# Fitting a Minibinder to an HPr Phosphocarrier Protein

The target is an HPr family phosphocarrier protein from *Nocardioides*. Its site is a largely helical surface, with nonpolar side chains bordered by charged groups and exposed backbone.

Target sequence: MTPKRSALGEPEPEPDEPGPSDQGGSASPTHASVTLTLINPTGLHARPAAQLATALGQLDAEVVVAANGRTADGASSLELLTLGTEQGSEITVSASGPDAQRAVDTARTLVEDGFGELEQDQPAT

Starting 66-residue minibinder: SSKTYTKEEVKEILKKVGFTDAQVDKGYDRFVKRRGQSEIKDEDLEEILENASKEVFEEWLKKKNS

This is the structural model for those sequences.
């Protein structure tokens, strides 16, 4: 009735399961957080804020962005604009929900890409 | 005293910085919901515009102060 064994025995972990003892810590895929440094010349001005909020708003995750002692809804371009960030500002992106890790990865990619404002490899600050 | 701005007023202003209607719709709705407000307040919009575009912010301030 149950399948016998795999050809390699059983030391392999189960697919897509980190383990049975998911205690709800940061190892759970429903929560993720990263701290990033803005490298683009404008920080989270109009276009970067819109770009970030649009990308995060497509995901099934609640995202909060913190900077300058404030927090903002990562899916609201208008709230992101209230953070008052500039080039060199640190932001912390915290996400929860089914797409939490994807949200953090999305934010990291956009920030590392300088929201498309960088000239070649190094910003022309 | 407490001037507030409707979603349509904010759309008209932010269109000048390249925001689409959809971007403002979602951003506005989430903004007021998270803050427990019915509309965006004047001081919130000032802060939003200051960080959105210096050009649009200065035009808006000029109108507001004249």

The target's Ala46, Ala50, Leu78 and Leu81 offered nonpolar surface, while Arg70, Asp73 and Glu79 supplied charge. All structures and binding effects here were computed, not measured. Each variant added mutations to the baseline, the best binder up to that point.

## 1. L14F + V17L + I48W + N51E

The result was a large predicted loss, with no reliable binding pose. Binder Ile48 had rested against target Leu78 and Leu81, and Asn51 had hydrogen-bonded to the Leu81 backbone. Tryptophan may have crowded this patch, while glutamate lacks asparagine's amide donor.

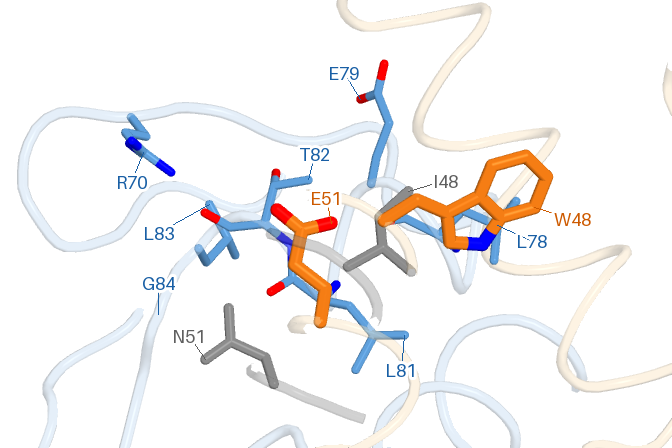
N51E and I48W overlaid on the baseline pose near target Leu78, Leu81 and Thr82, with old side chains gray, new ones orange and target residues blue. Only one of the repeated predictions is pictured each time, with dashes for its possible hydrogen bonds; some don't hold up in repeat predictions, and the text doesn't count them.

## 2. F19M + G27Y + E47Y

These mutations brought a large predicted loss and left the complex uncertain. Gly27, in binder helix 2, had made a backbone hydrogen bond to target Ser76, an approach tyrosine might obstruct. E47Y also removed the charge paired with target Arg70.

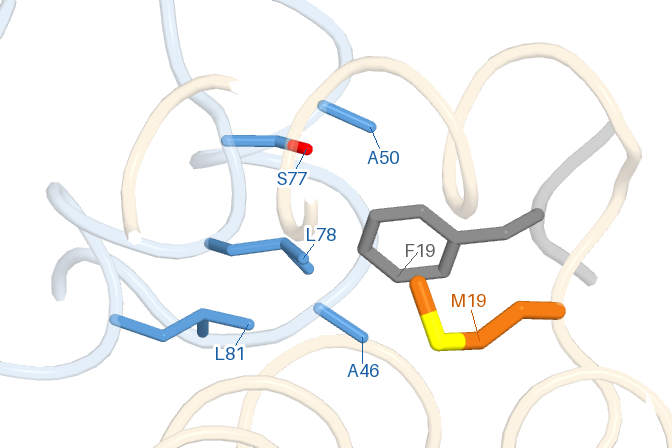
F19M overlaid on the baseline pose near target Ala46, Ala50 and Ser77.

## 3. R30K + F31I + A52E

A large predicted loss followed, without a dependable pose. Binder Arg30 had paired with target Asp73, Phe31 had covered target Leu78 and Glu79, and Ala52 had met target Leu81. Placing a carboxylate against that leucine was one plausible cost.

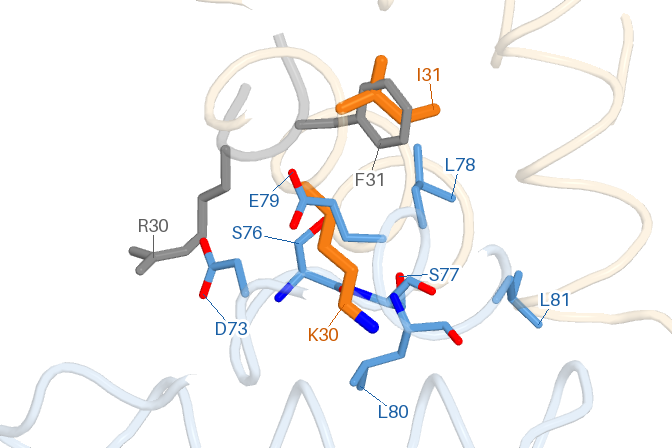
R30K and F31I overlaid on the baseline pose near target Asp73, Leu78 and Glu79.

## 4. Q23R + R30N + F31Y + E47F

The predicted loss was large, and the binder could not be placed with confidence. Neutral residues at binder positions 30 and 47 could not form the salt bridges to target Asp73 and Arg70, which may have helped orient the partners.

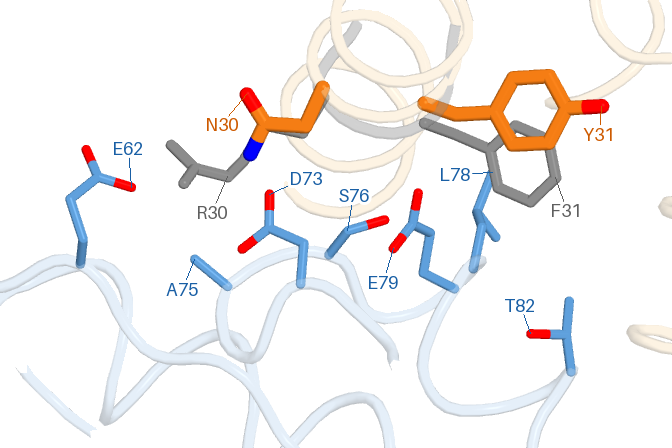
R30N and F31Y overlaid on the baseline pose near target Asp73, Leu78 and Glu79.

## 5. L14M + F19M + V24T + Y28F

This variant gave a predicted gain and became the baseline. Met14, in binder helix 1, packed against target Leu78, which leucine had only grazed. Loop residue Met19 made lighter contact than phenylalanine had, while Thr24 and Phe28 skimmed Leu78.

Elsewhere, binder Gln23 gained a backbone hydrogen bond to target Ser77, and binder Ala52 reached target Ala46. Flexible methionines may have let the surfaces settle together, although no mutation was tested alone.

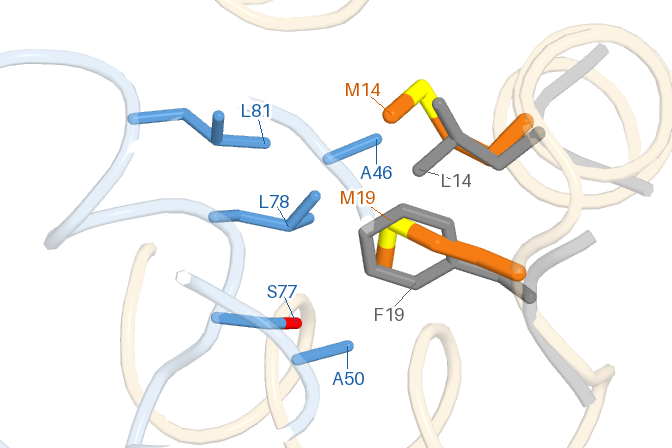
F19M and L14M near target Ala46, Ala50 and Leu78.

## 6. K26A + R34L + R35Q + N51H

The combination produced a large predicted loss. Both binder arginines had formed salt bridges with target Glu79, which their neutral replacements could not do. Binder Ala26 lost the hydrogen bond to the backbone of target Gly57, and His51 left target Leu81 for Gly84.

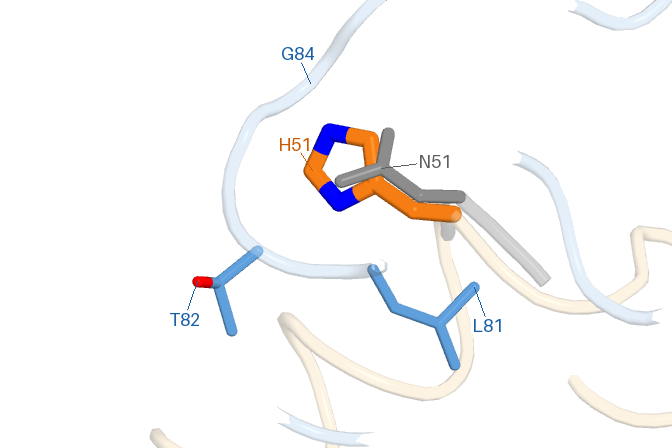
N51H near target Leu81, Thr82 and Gly84.

## 7. M19L + I40M + A52F

Here the predicted loss was large. Binder Phe52 contacted target His45 and Ala46, but gave up alanine's backbone hydrogen bond to Ala46 and its packing on Leu81. The ring may have held helix 3 away, despite new packing between binder Leu19 and target Ala46.

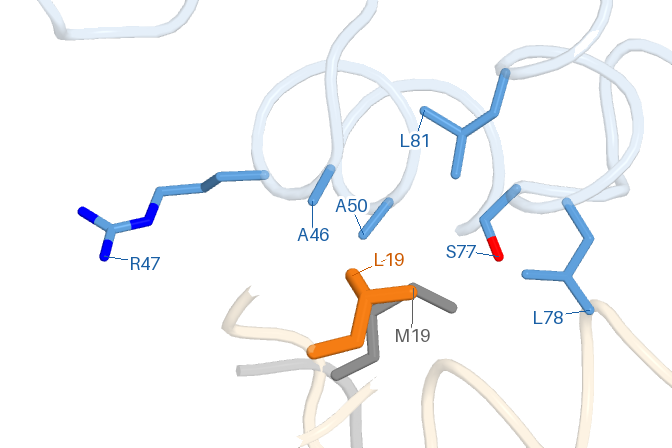
M19L near target Ala46, Ala50 and Leu81.

## 8. V10F + R30K + A52I

A large predicted loss left no convincing pose. Lysine preserved the charge of binder Arg30, but not the broad guanidinium of a residue that had spanned target Asp73, Ala75 and Ser76. Added bulk at binder positions 10 and 52 could also have contributed.

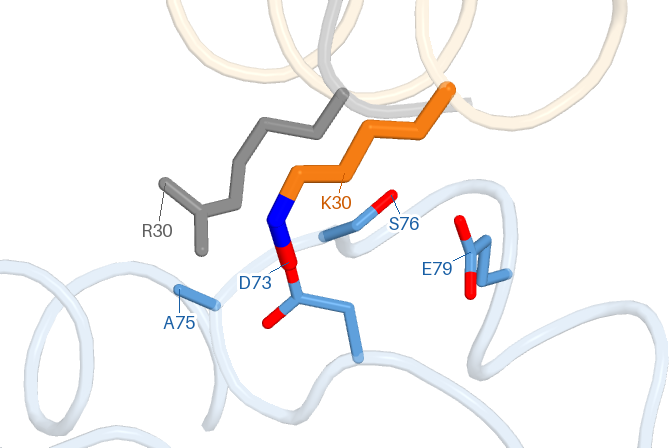
R30K near target Asp73, Ala75 and Ser76.

## 9. Q23M + R30H + I48Y

This set incurred a large predicted loss, with the pose unresolved. Histidine, shorter and mostly neutral, was probably a poor partner for target Asp73. Tyrosine may also have been too large where binder Ile48 had fitted against target Leu78, Leu81 and Thr82.

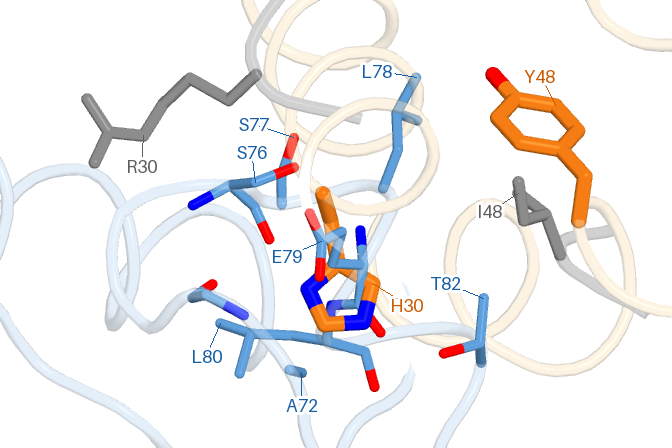
R30H and I48Y overlaid on the baseline pose near target Asp73, Leu78 and Thr82.

## 10. M14L + Q23V + R34K + K54P

The outcome was a large predicted loss. Binder Lys34 kept the salt bridge to target Glu79 but lost arginine's hydrogen bonds to target Thr71, and binder Glu47 parted from target Arg70. Binder Val23 contacted target Leu78 as Leu14 withdrew. Proline, away from the interface, may have distorted helix 4.

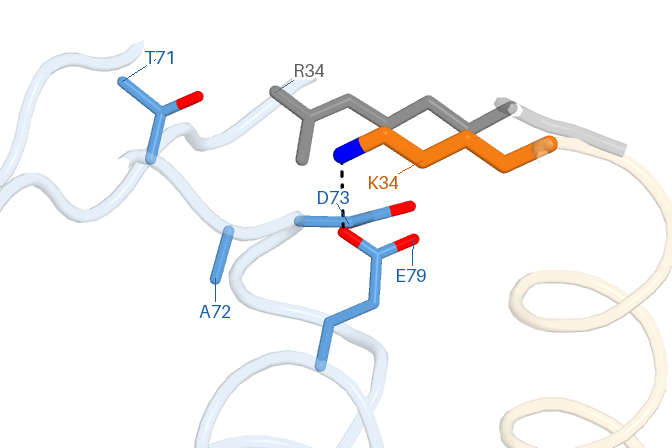
R34K near target Thr71 and Glu79.

## 11. V17I + K26Q + R34Q + R35Q

Together these caused a large predicted loss. Binder Gln34 hydrogen-bonded to target Asp73, but both salt bridges to target Glu79 vanished. Helix 2 also lost its backbone bonds to target Ser76 and Ser77, suggesting that it had shifted. Binder Ile17 preserved valine's contact with target Ala46.

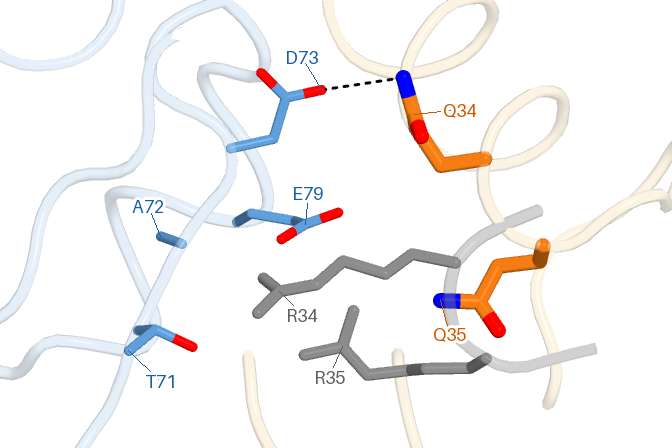
R34Q and R35Q near target Asp73 and Glu79.

## 12. K26F + R30T + F31Y

The variant showed a large predicted loss. Binder Thr30 hydrogen-bonded to target Ser76 but no longer paired with Asp73, while Tyr31 exchanged target Leu78 for Thr82. Binder Phe26 found target Ala75 and Ser76, apparently too little compensation for helix 2 losing its backbone bonds to Ser76 and Ser77.

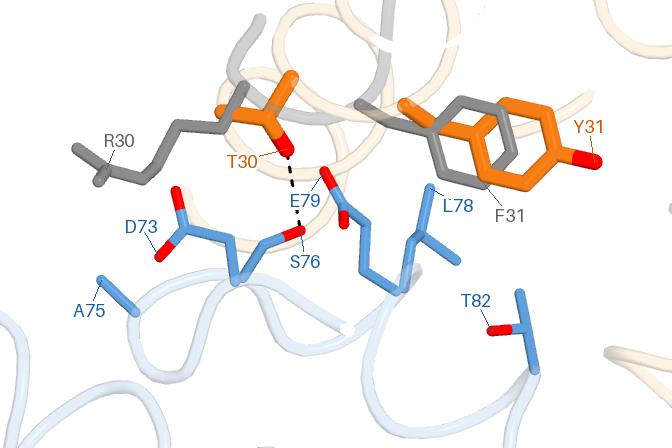
R30T and F31Y near target Asp73, Ser76 and Leu78.

## 13. F28Q + F31L + R35K + A52I

These mutations led to a large predicted loss. Binder Leu31 no longer packed on target Leu78, Lys35 made no stable contact despite its charge, and Ile52 lost target Ala46. Chemically similar side chains seemingly failed to reproduce the original reach and shape.

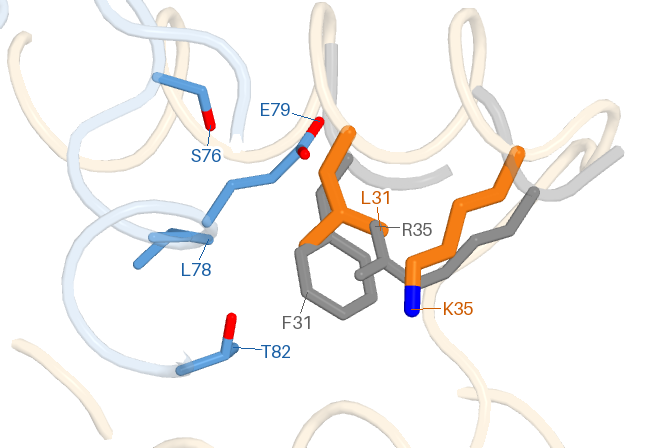
F31L and R35K near target Leu78 and Glu79.

## 14. V10N + F31V + N51E + A52L

No credible pose emerged from this large predicted loss. Valine offered less surface than binder Phe31 had laid over target Leu78. N51E + A52L also put charge and bulk where helix 3 had closely approached target Leu81.

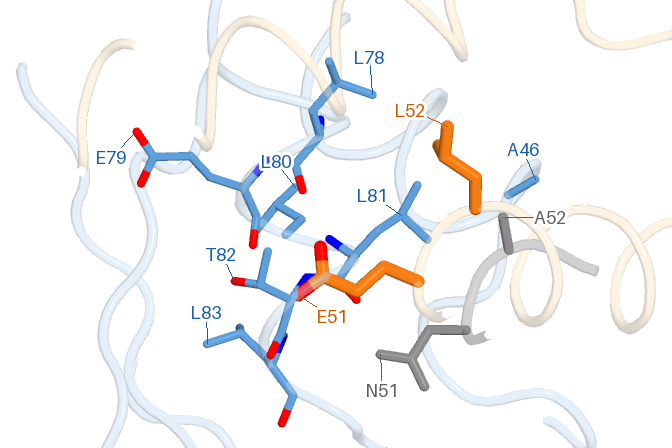
N51E and A52L overlaid on the baseline pose near target Ala46 and Leu81.

## 15. F28Y + R34A + E47Y + A52I

This combination registered a large predicted loss. Binder Tyr47 lay against target Arg70 and Thr82, but without glutamate's salt bridge. Binder Ala34 abandoned the bonds to target Thr71 and Glu79, and Ile52 again lost target Ala46. Aromatic packing apparently could not offset the missing polar links.

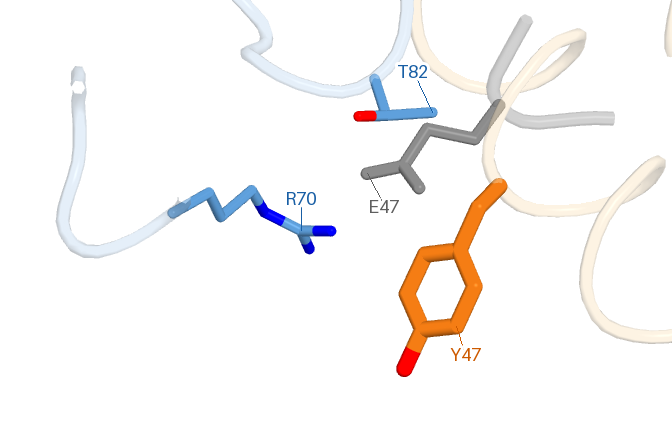
E47Y near target Arg70 and Thr82.

## 16. Q23E + L45F + E55K

A predicted gain made this variant the baseline. Binder Glu23 kept the backbone hydrogen bond to target Ser77 and added packing on target Ala50, although binder Met14 loosened from target Leu78. Binder positions 45 and 55 had no stable target contact before or after. The contacts did not clearly explain the gain, which might reflect changes within the binder's fold.

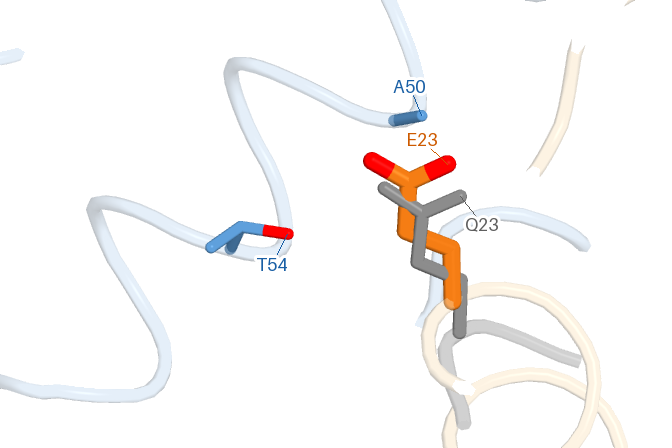
Q23E near target Ala50 and Thr54.

## 17. K26Y + R30K + F31S + N51W

The predicted loss was large, with no trustworthy pose. Serine removed the binder's ring from target Leu78 and Glu79, while tryptophan replaced the small amide bonded to the backbone of target Leu81. Either could have disrupted the fit, as could R30K.

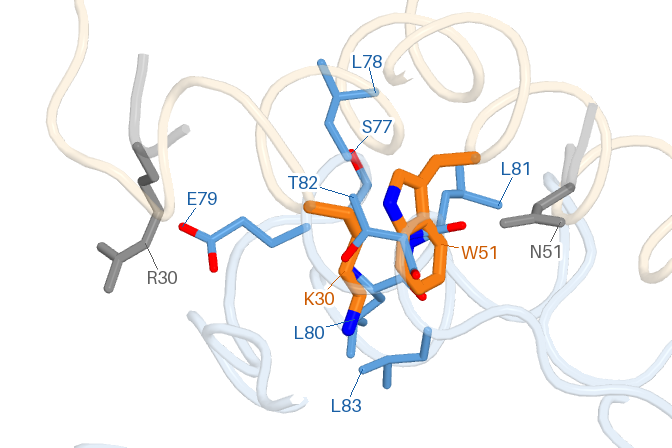
N51W and R30K overlaid on the baseline pose near target Glu79 and Leu81.

## 18. V10M + K26Y + R30N

A large predicted loss resulted. Binder Met10 gained packing on target Leu78, and Tyr26 on target Ala75. Binder Asn30, however, offered target Asp73 a neutral hydrogen bond in place of a salt bridge, a plausible reason why the extra packing did not pay.

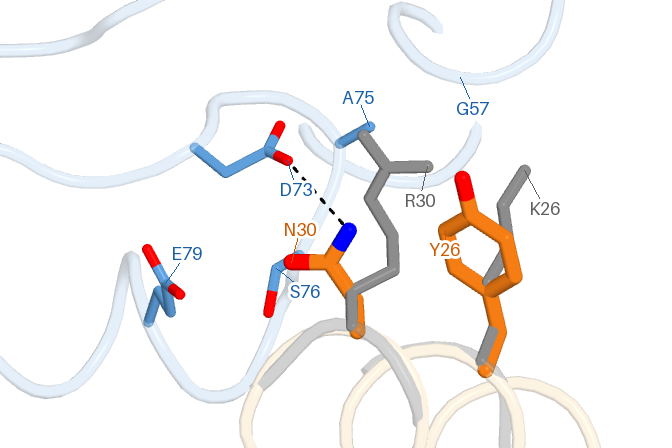
R30N and K26Y near target Asp73, Ala75 and Ser76.

## The resulting design

Variant 16 was the best overall, with a confidently modelled interface and a large predicted gain over the start. It carried L14M + F19M + V24T + Y28F and Q23E + L45F + E55K.

Final sequence: SSKTYTKEEVKEIMKKVGMTDAETDKGFDRFVKRRGQSEIKDEDFEEILENASKKVFEEWLKKKNS

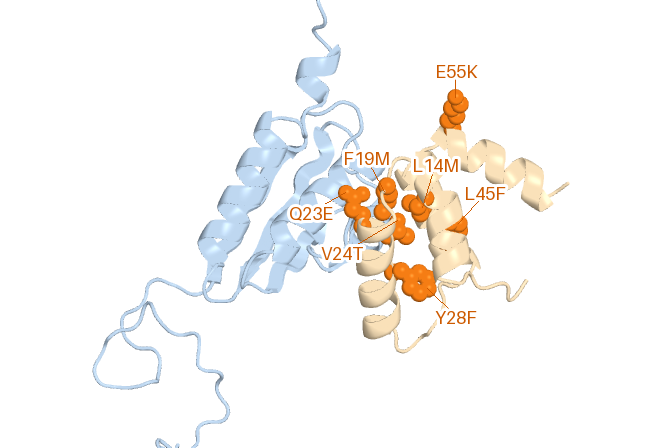
The final complex, with the target pale blue, the binder pale orange and side chains that differ from the start as orange spheres.

## What the target wants

The predictions favored a nonpolar center ringed by complementary charges. Binder Phe28, Phe31 and Ile48 covered target Leu78, with Ile48 also meeting Leu81, while binder Val17 and Met19 covered target Ala46. Around them, binder Arg30, Arg34 and Arg35 engaged target Asp73 and Glu79, and binder Glu47 paired with target Arg70.

Close backbone approaches completed the fit: binder Glu23 and Gly27 bonded through their backbones to target Ser77 and Ser76, binder Asn51 to the backbone of target Leu81, and binder Ala52 to that of target Ala46.

Because mutations always came in groups, individual preferences remain inferences. The predictions favored keeping the three arginines, even over lysine, along with phenylalanine at binder position 31, an acid at 47 and a small amide at 51. They argued against bulk at 27, 48 and 52, and against trading salt bridges for extra packing.